Interviewer: The target is the mRNA-degrading endonuclease RelE of the RelBE toxin-antitoxin system, from Synergistales.

Its sequence is: MSSWAVFLSPEVKKRLEKIPNPDRRRILTALDALSNGPSGDIKPLKGRSEWRLRIGGWRILLDVDEPDRKIRVSSIGSRGDVYK

The starting nanobody, numbered sequentially along the chain, is: QVQLVESGGGLVQTGGSLRLSCAASGRTALISSMGWFRQAPGKEREFVSSIKWINGSTFYANSVKGRFTISRDNAKNTVYLQMNSLKAEDTAVYYCAAFEGFYPDYSPESAYDYWGQGTQVTVSS

Backbone model:
């Protein structure tokens, strides 16, 4: 199992604060699972450097730094909005 | 942002016990783990214990394992450090810290976003 550090951008933190439970808890639980390595409904985006994690109606963009074993959560939003 | 306030420090004899508390206030919804560090005079600050908010997983430095117990009260955004069988080498300023990211085990000191002012623990023989 690879160990990964997962970080939240300031913008993502502000967004998450406004998402009520149980959705916020589901998202945070999925982000915690990423610290054991990329998992869940995750795939690379065509024409972009980011990966996308899907959690129900939520989409989360991830910047994956494999050499440093870091995942930065760069965007969070509903379907469509997150790619803007 | 987040404020952390420690309490429960003091003077205690070797073999005694203390319970530290750390209350988090402000923008606490994203705290994923909280923990304790300590710094003795002339030494670097060192990890003591931490607890993950998501699942309650606990981690301890080898020097305190078996003697200290970390616990949490999620409703109050508070963590506790029960310190038993205290030794002179436990004398330090104890700092509470909070992290809004994720690690598979305990977080390195540099990852913690928020720090309390510290509470003095003095163990006398």

Designer: All structures and outcomes here are computed, and none has been tested experimentally.

Interviewer: Take G101A/Y103N/D113W, in the binder's CDR3. G101 grazes the target's V6, Y103 rests on its A5, and D113 brushes its K13. Does this do anything to predicted binding?

Designer: Yes, it weakens it greatly, so the starting sequence remains the best design so far. The model cannot place the variant reliably. Polar asparagine may cover A5 less well than a ring, but the substitutions can't be separated.

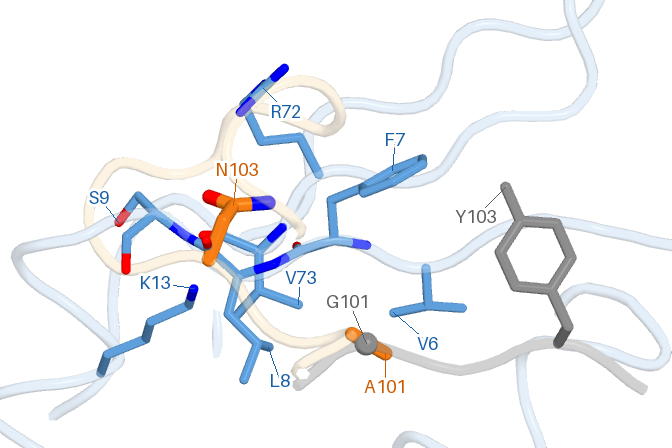
Y103N and G101A are overlaid on the earlier pose near target V6, F7 and K13, with old side chains gray, new ones orange and target residues blue. Here and below, any dashes link polar atoms that lie close in one sampled model; some don't hold up in repeat predictions, and the text doesn't count them.

Interviewer: In R27Y/L30K/G101F, CDR1 changes too. The binder's R27 forms a salt bridge with target E17, and L30 lies against target K13, L16 and E17. Is the predicted effect on affinity positive, negative or null?

Designer: Strongly negative, with no dependable pose. Tyrosine cannot supply the charge that pairs with E17, and lysine would bring a positive charge near the target's K13. Either could hurt.

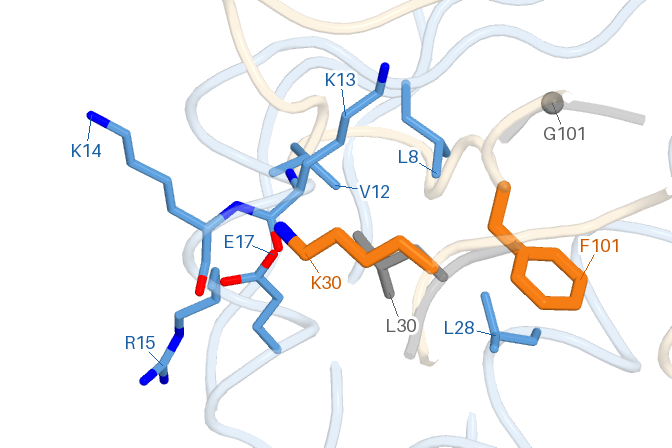
L30K and G101F are overlaid on the earlier pose near target L8, K13 and E17.

Interviewer: Next is A29D/L30S/F102L/Y103M. Binder A29 skims target R24 and L28. Binder F102 sits against target V6, L28, L31 and D32, and makes a backbone-to-backbone hydrogen bond with V6. My claim is that this variant and the best design so far are predicted to bind about equally. True or false?

Designer: False; the variant is predicted to bind worse. Its placement is uncertain, but shrinking both L30 and F102 plausibly buries less nonpolar surface.

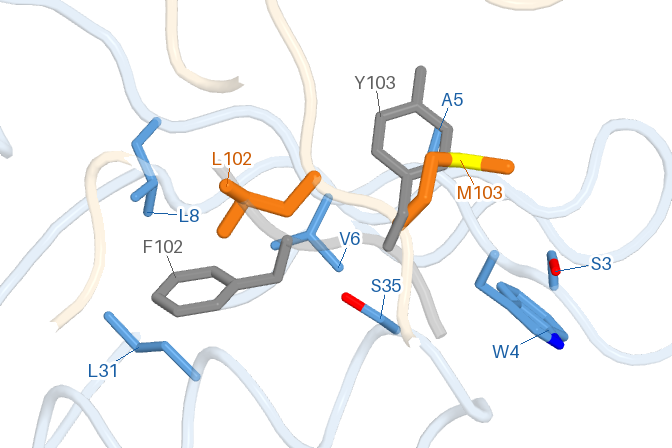
F102L and Y103M are shown with target A5, V6, L31 and S35.

Interviewer: R27I/A29R/Y103D replaces the binder residues facing target E17, R24 and A5. Does modelled binding change at all?

Designer: Yes, it weakens sharply, and no reliable pose emerges. Charge may explain it: E17 loses its partner, an arginine arrives near the target's R24, and an aspartate replaces the ring on nonpolar A5.

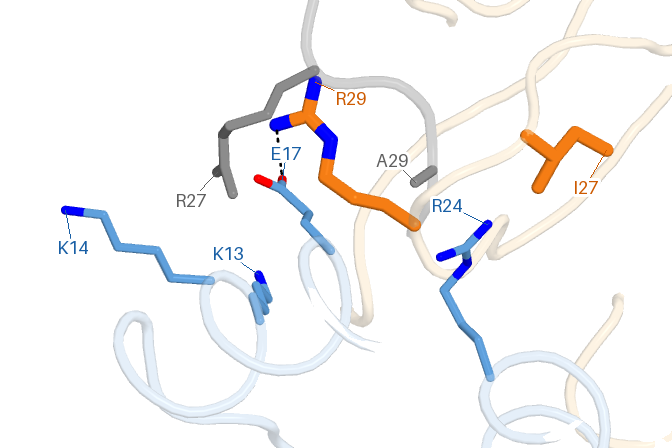
A29R and R27I are shown with target K13, K14, E17 and R24.

Interviewer: A29Q/K52H/F102W/Y103V revisits the binder's contacts around target L28 and A5, and changes K52 in CDR2, which forms a salt bridge with target D32. Is the expected effect positive, negative or null?

Designer: Very negative, without a trustworthy pose. Histidine is shorter than lysine and mostly uncharged, so it probably can't keep that bridge, though any of the other substitutions could contribute.

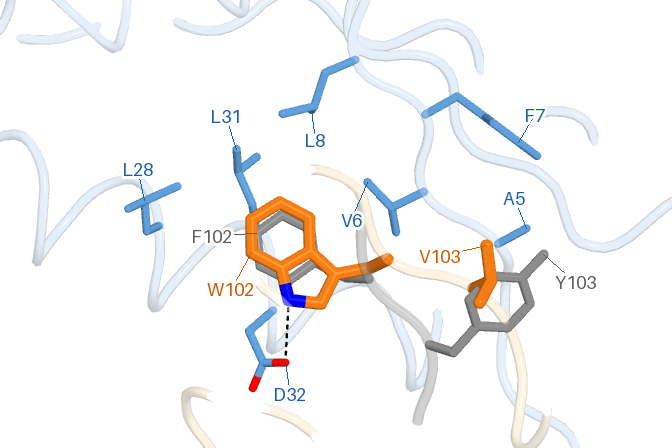
F102W and Y103V are shown with target A5, V6, L28 and L31.

Interviewer: F102E/Y103K changes just the binder's neighbouring rings, which cover target A5, V6, L28 and L31. Suppose I say predicted binding stays about equal. True or false?

Designer: False; it is predicted to be far worse. The model settles on no pose. Burying charges against that nonpolar patch is probably costly, and the glutamate could also be repelled by target D32.

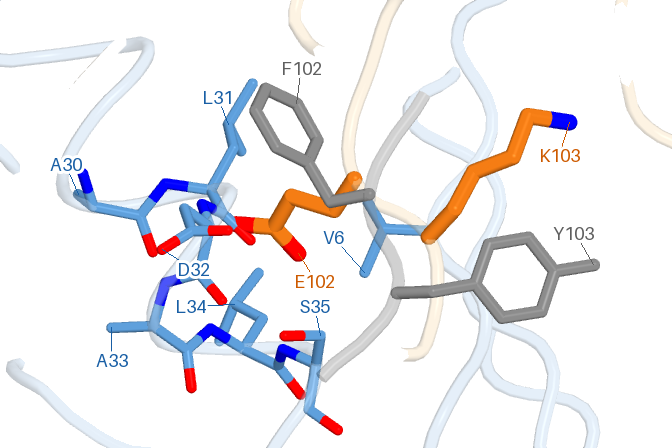
F102E and Y103K are overlaid on the earlier pose near target V6, L31, D32 and S35.

Interviewer: L30F/G101R enlarges both the binder's leucine beside target L16 and its glycine beside target V6. Does that alter predicted binding?

Designer: Yes, it weakens it a great deal, leaving the pose unresolved. A rigid ring may fit poorly where leucine sits, or arginine may be unwelcome beside the target's nonpolar strand.

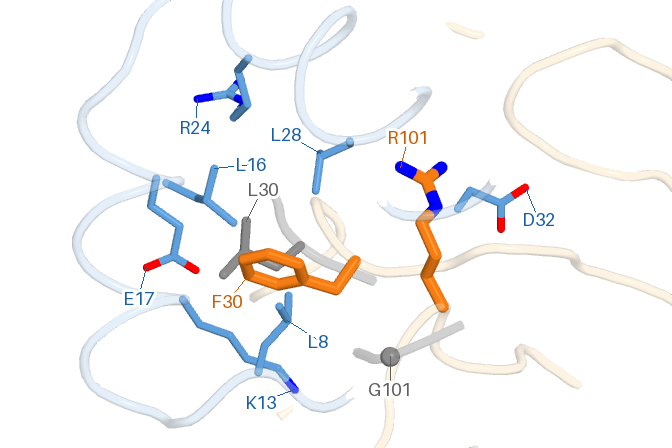
L30F and G101R are shown with target L8, K13, L16 and E17.

Interviewer: L30D/Y103F/P104E changes the binder's contacts with target L16 and A5, along with P104, which rests on target S3 and S35. Is the computed effect positive, negative or null?

Designer: Heavily negative, with no convincing pose. Aspartate would put a negative charge beside target E17 in place of nonpolar packing, and losing proline may loosen CDR3.

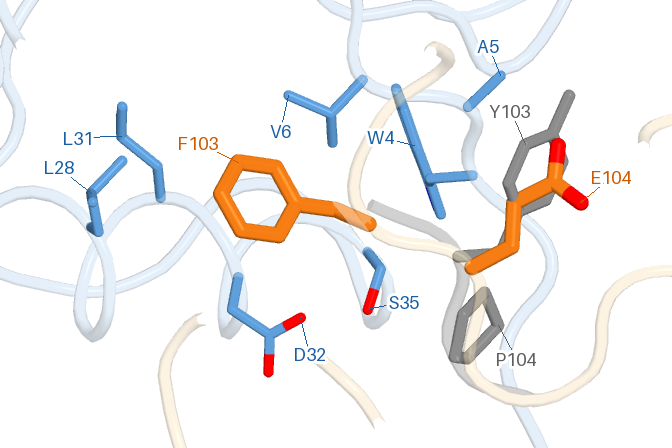
Y103F and P104E are shown with target W4, A5, V6 and S35.

Interviewer: A29P/L30M/E100Q/G101T alters the binder beside target R24, L16 and V6. It also replaces E100, which leans on target K13 and forms a salt bridge with it. The claim is roughly equal predicted binding. True or false?

Designer: False; the prediction is far worse. Proline could distort CDR1, but with so many substitutions and no reliable pose, the cause stays open.

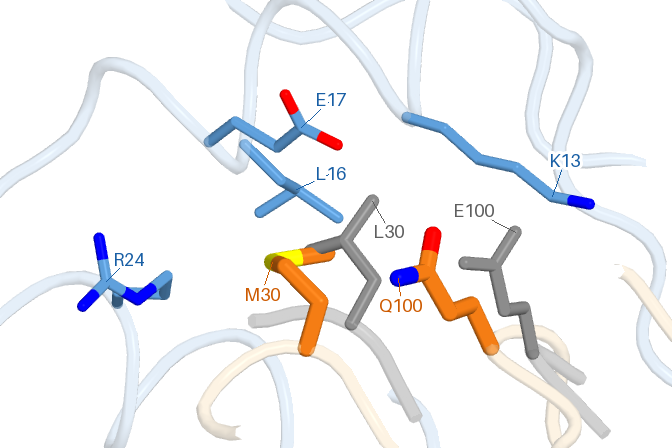
L30M and E100Q are shown with target K13, L16, E17 and R24.

Interviewer: F102W/Y103F swaps the binder's rings over target V6, L31 and A5 for other aromatics. Does it do anything to expected binding?

Designer: Yes, it weakens it, and the pose is uncertain. Aromatic character alone seems insufficient. Tryptophan may be too bulky between the target's strand and helix, although the lost tyrosine hydroxyl could matter too.

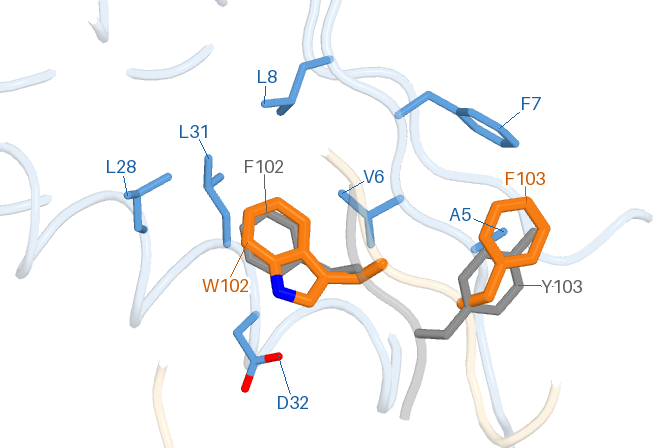
F102W and Y103F are shown with target A5, V6, L28 and L31.

Interviewer: F102M/Y103M puts methionines over that same target patch. Is the predicted effect positive, negative or null?

Designer: Negative by a wide margin, with no settled pose. Methionine is nonpolar but flexible, and may not reproduce the flat packing surface of phenylalanine.

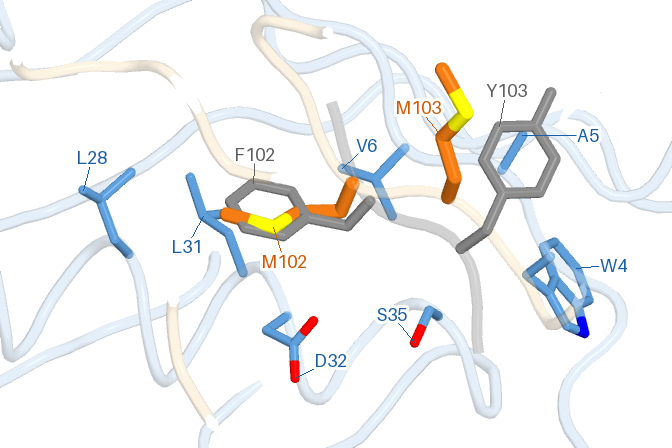
F102M and Y103M are shown with target A5, V6, L28 and L31.

Interviewer: A29E/Y103M changes the binder's light contact with target R24 and L28, and its ring on A5. I claim it is predicted to bind about as well as the best design so far. True or false?

Designer: True, about equally, so it isn't carried forward. E29 now lies against target R24 and M103 still covers A5, while the binder's I54 in CDR2 loses its packing on L28. Gains and losses may cancel. Since methionine is tolerated at 103 here, F102M looks the likelier problem in the previous variant.

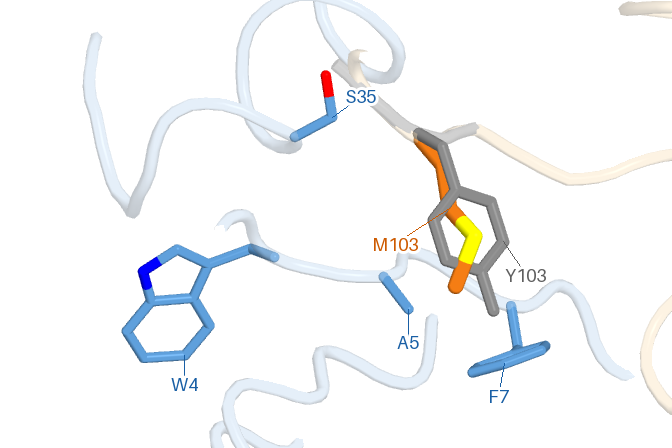
Y103M is shown with target W4, A5, F7 and S35.

Interviewer: Now N55T/F99A/E100I. The binder's N55 in CDR2 grazes target D32, F99 sits on target F7, and E100 pairs with K13. Does predicted binding move?

Designer: Yes, it strengthens greatly, and this becomes the best design so far. T55 still grazes D32, A99 has no steady contact, and I100 lies against K13 without a salt bridge. Those contacts don't explain the gain. Perhaps CDR3 seats more comfortably, but no single substitution can take the credit.

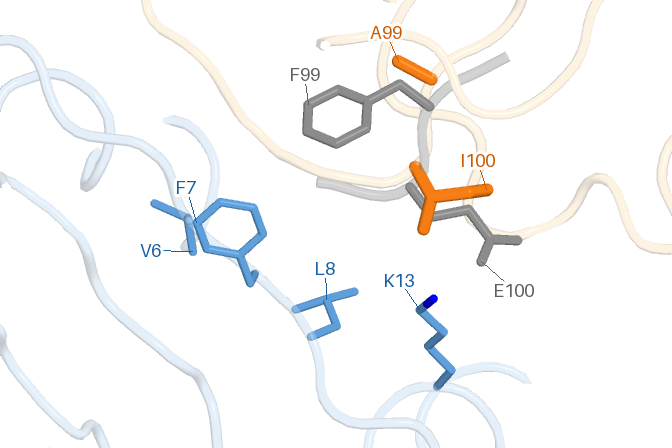
E100I and F99A are shown with target V6, F7, L8 and K13.

Interviewer: On that design comes S32A/G101I. The binder's S32 in CDR1 has no steady target contact, and G101 only skims V6. Is the modelled effect positive, negative or null?

Designer: Positive, and both substitutions are kept. A32 stays off the target, while I101 packs against target A5 and F7. The binder's Y103 gives up a contact it had with F7. Isoleucine plausibly suits this nonpolar strand, though it isn't tested alone. The earlier losses with alanine, phenylalanine, arginine and threonine at 101 involved other substitutions and the starting background, so they never showed that glycine was required.

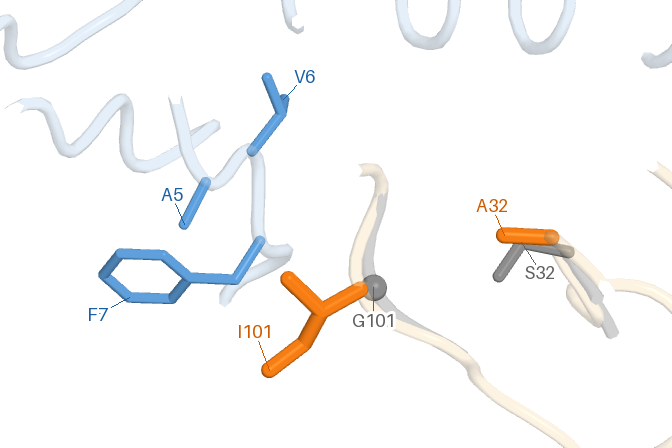
G101I and S32A are shown with target A5, V6 and F7.

Interviewer: S33A/D105R/D113E changes one CDR1 and two CDR3 residues, none in steady contact with the target. The claim is that predicted binding about equals that of the best design so far. True or false?

Designer: False; it is predicted to bind worse and is set aside. R105 brushes target M1, E113 brushes K13, and the binder's I100 regains packing on K13 that had lapsed. Those additions don't account for a loss. Reversing the charge at 105 might disturb the loop.

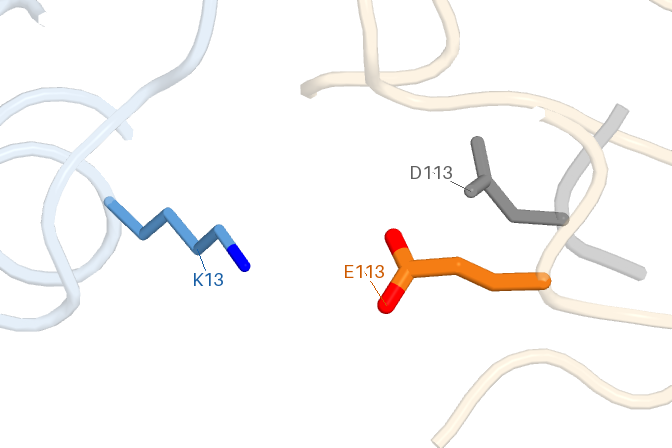
D113E is shown with target K13.

Interviewer: S33A/S57R/P108G/A111Q spans all three CDRs, again at binder positions without steady target contact. Does it do anything to predicted binding?

Designer: Yes, it strengthens it, and the substitutions are kept. None of the new residues makes steady contact, but the binder's Y103 gains a hydrogen bond to target S35 involving the backbone. The effect is presumably indirect, through loop shape. S33A appears in both a loss and a gain, so its own contribution is unclear.

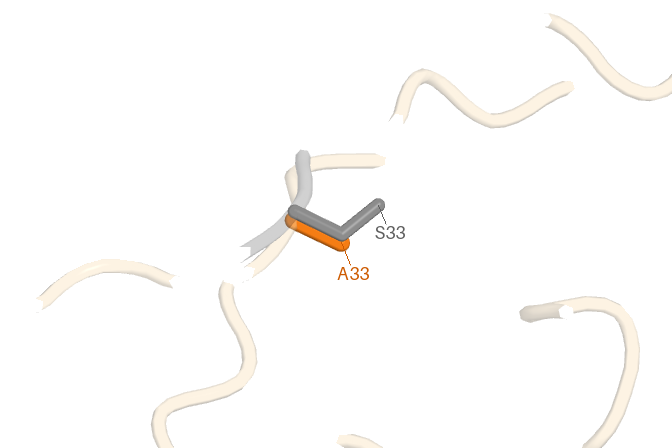
S33A is shown with no target residue close enough to draw.

Interviewer: Which design is best overall?

Designer: That last one, carrying S32A/S33A/N55T/S57R/F99A/E100I/G101I/P108G/A111Q. It has a confidently modelled interface and is predicted to bind far better than the start.

Its sequence is: QVQLVESGGGLVQTGGSLRLSCAASGRTALIAAMGWFRQAPGKEREFVSSIKWITGRTFYANSVKGRFTISRDNAKNTVYLQMNSLKAEDTAVYYCAAAIIFYPDYSGESQYDYWGQGTQVTVSS

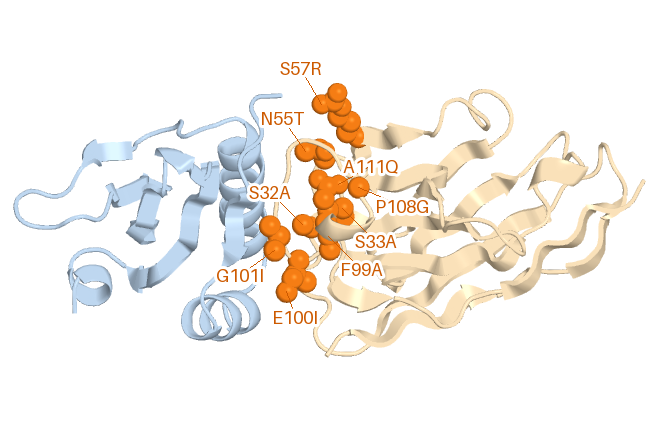
The whole final complex is shown with the target pale blue, the binder pale orange and side chains that differ from the start as orange spheres.

Interviewer: What does this target want from a binder?

Designer: The predictions favor nonpolar coverage of its strand around A5 to F7 and the adjacent helix. The binder's F102 is central, packing against target V6, L28, L31 and D32 while their backbones hydrogen-bond at V6. Beside it, they favor isoleucine at 101 over A5 and F7, tyrosine or possibly methionine at 103 over A5, and proline at 104 against S3 and S35.

Around that core, they favor keeping binder L30 against target K13, L16 and E17, and binder I54 against L28 and T29. Positive side chains at 27 and 52 pair with the target's E17 and D32. The starting ring at 99 and salt bridge at 100 appear dispensable.

The predictions argue against charges on the nonpolar patch and against replacing R27, L30, K52 or F102. Every variant that replaces one of these fares worse, though always with other substitutions present, so the case for each residue remains an inference.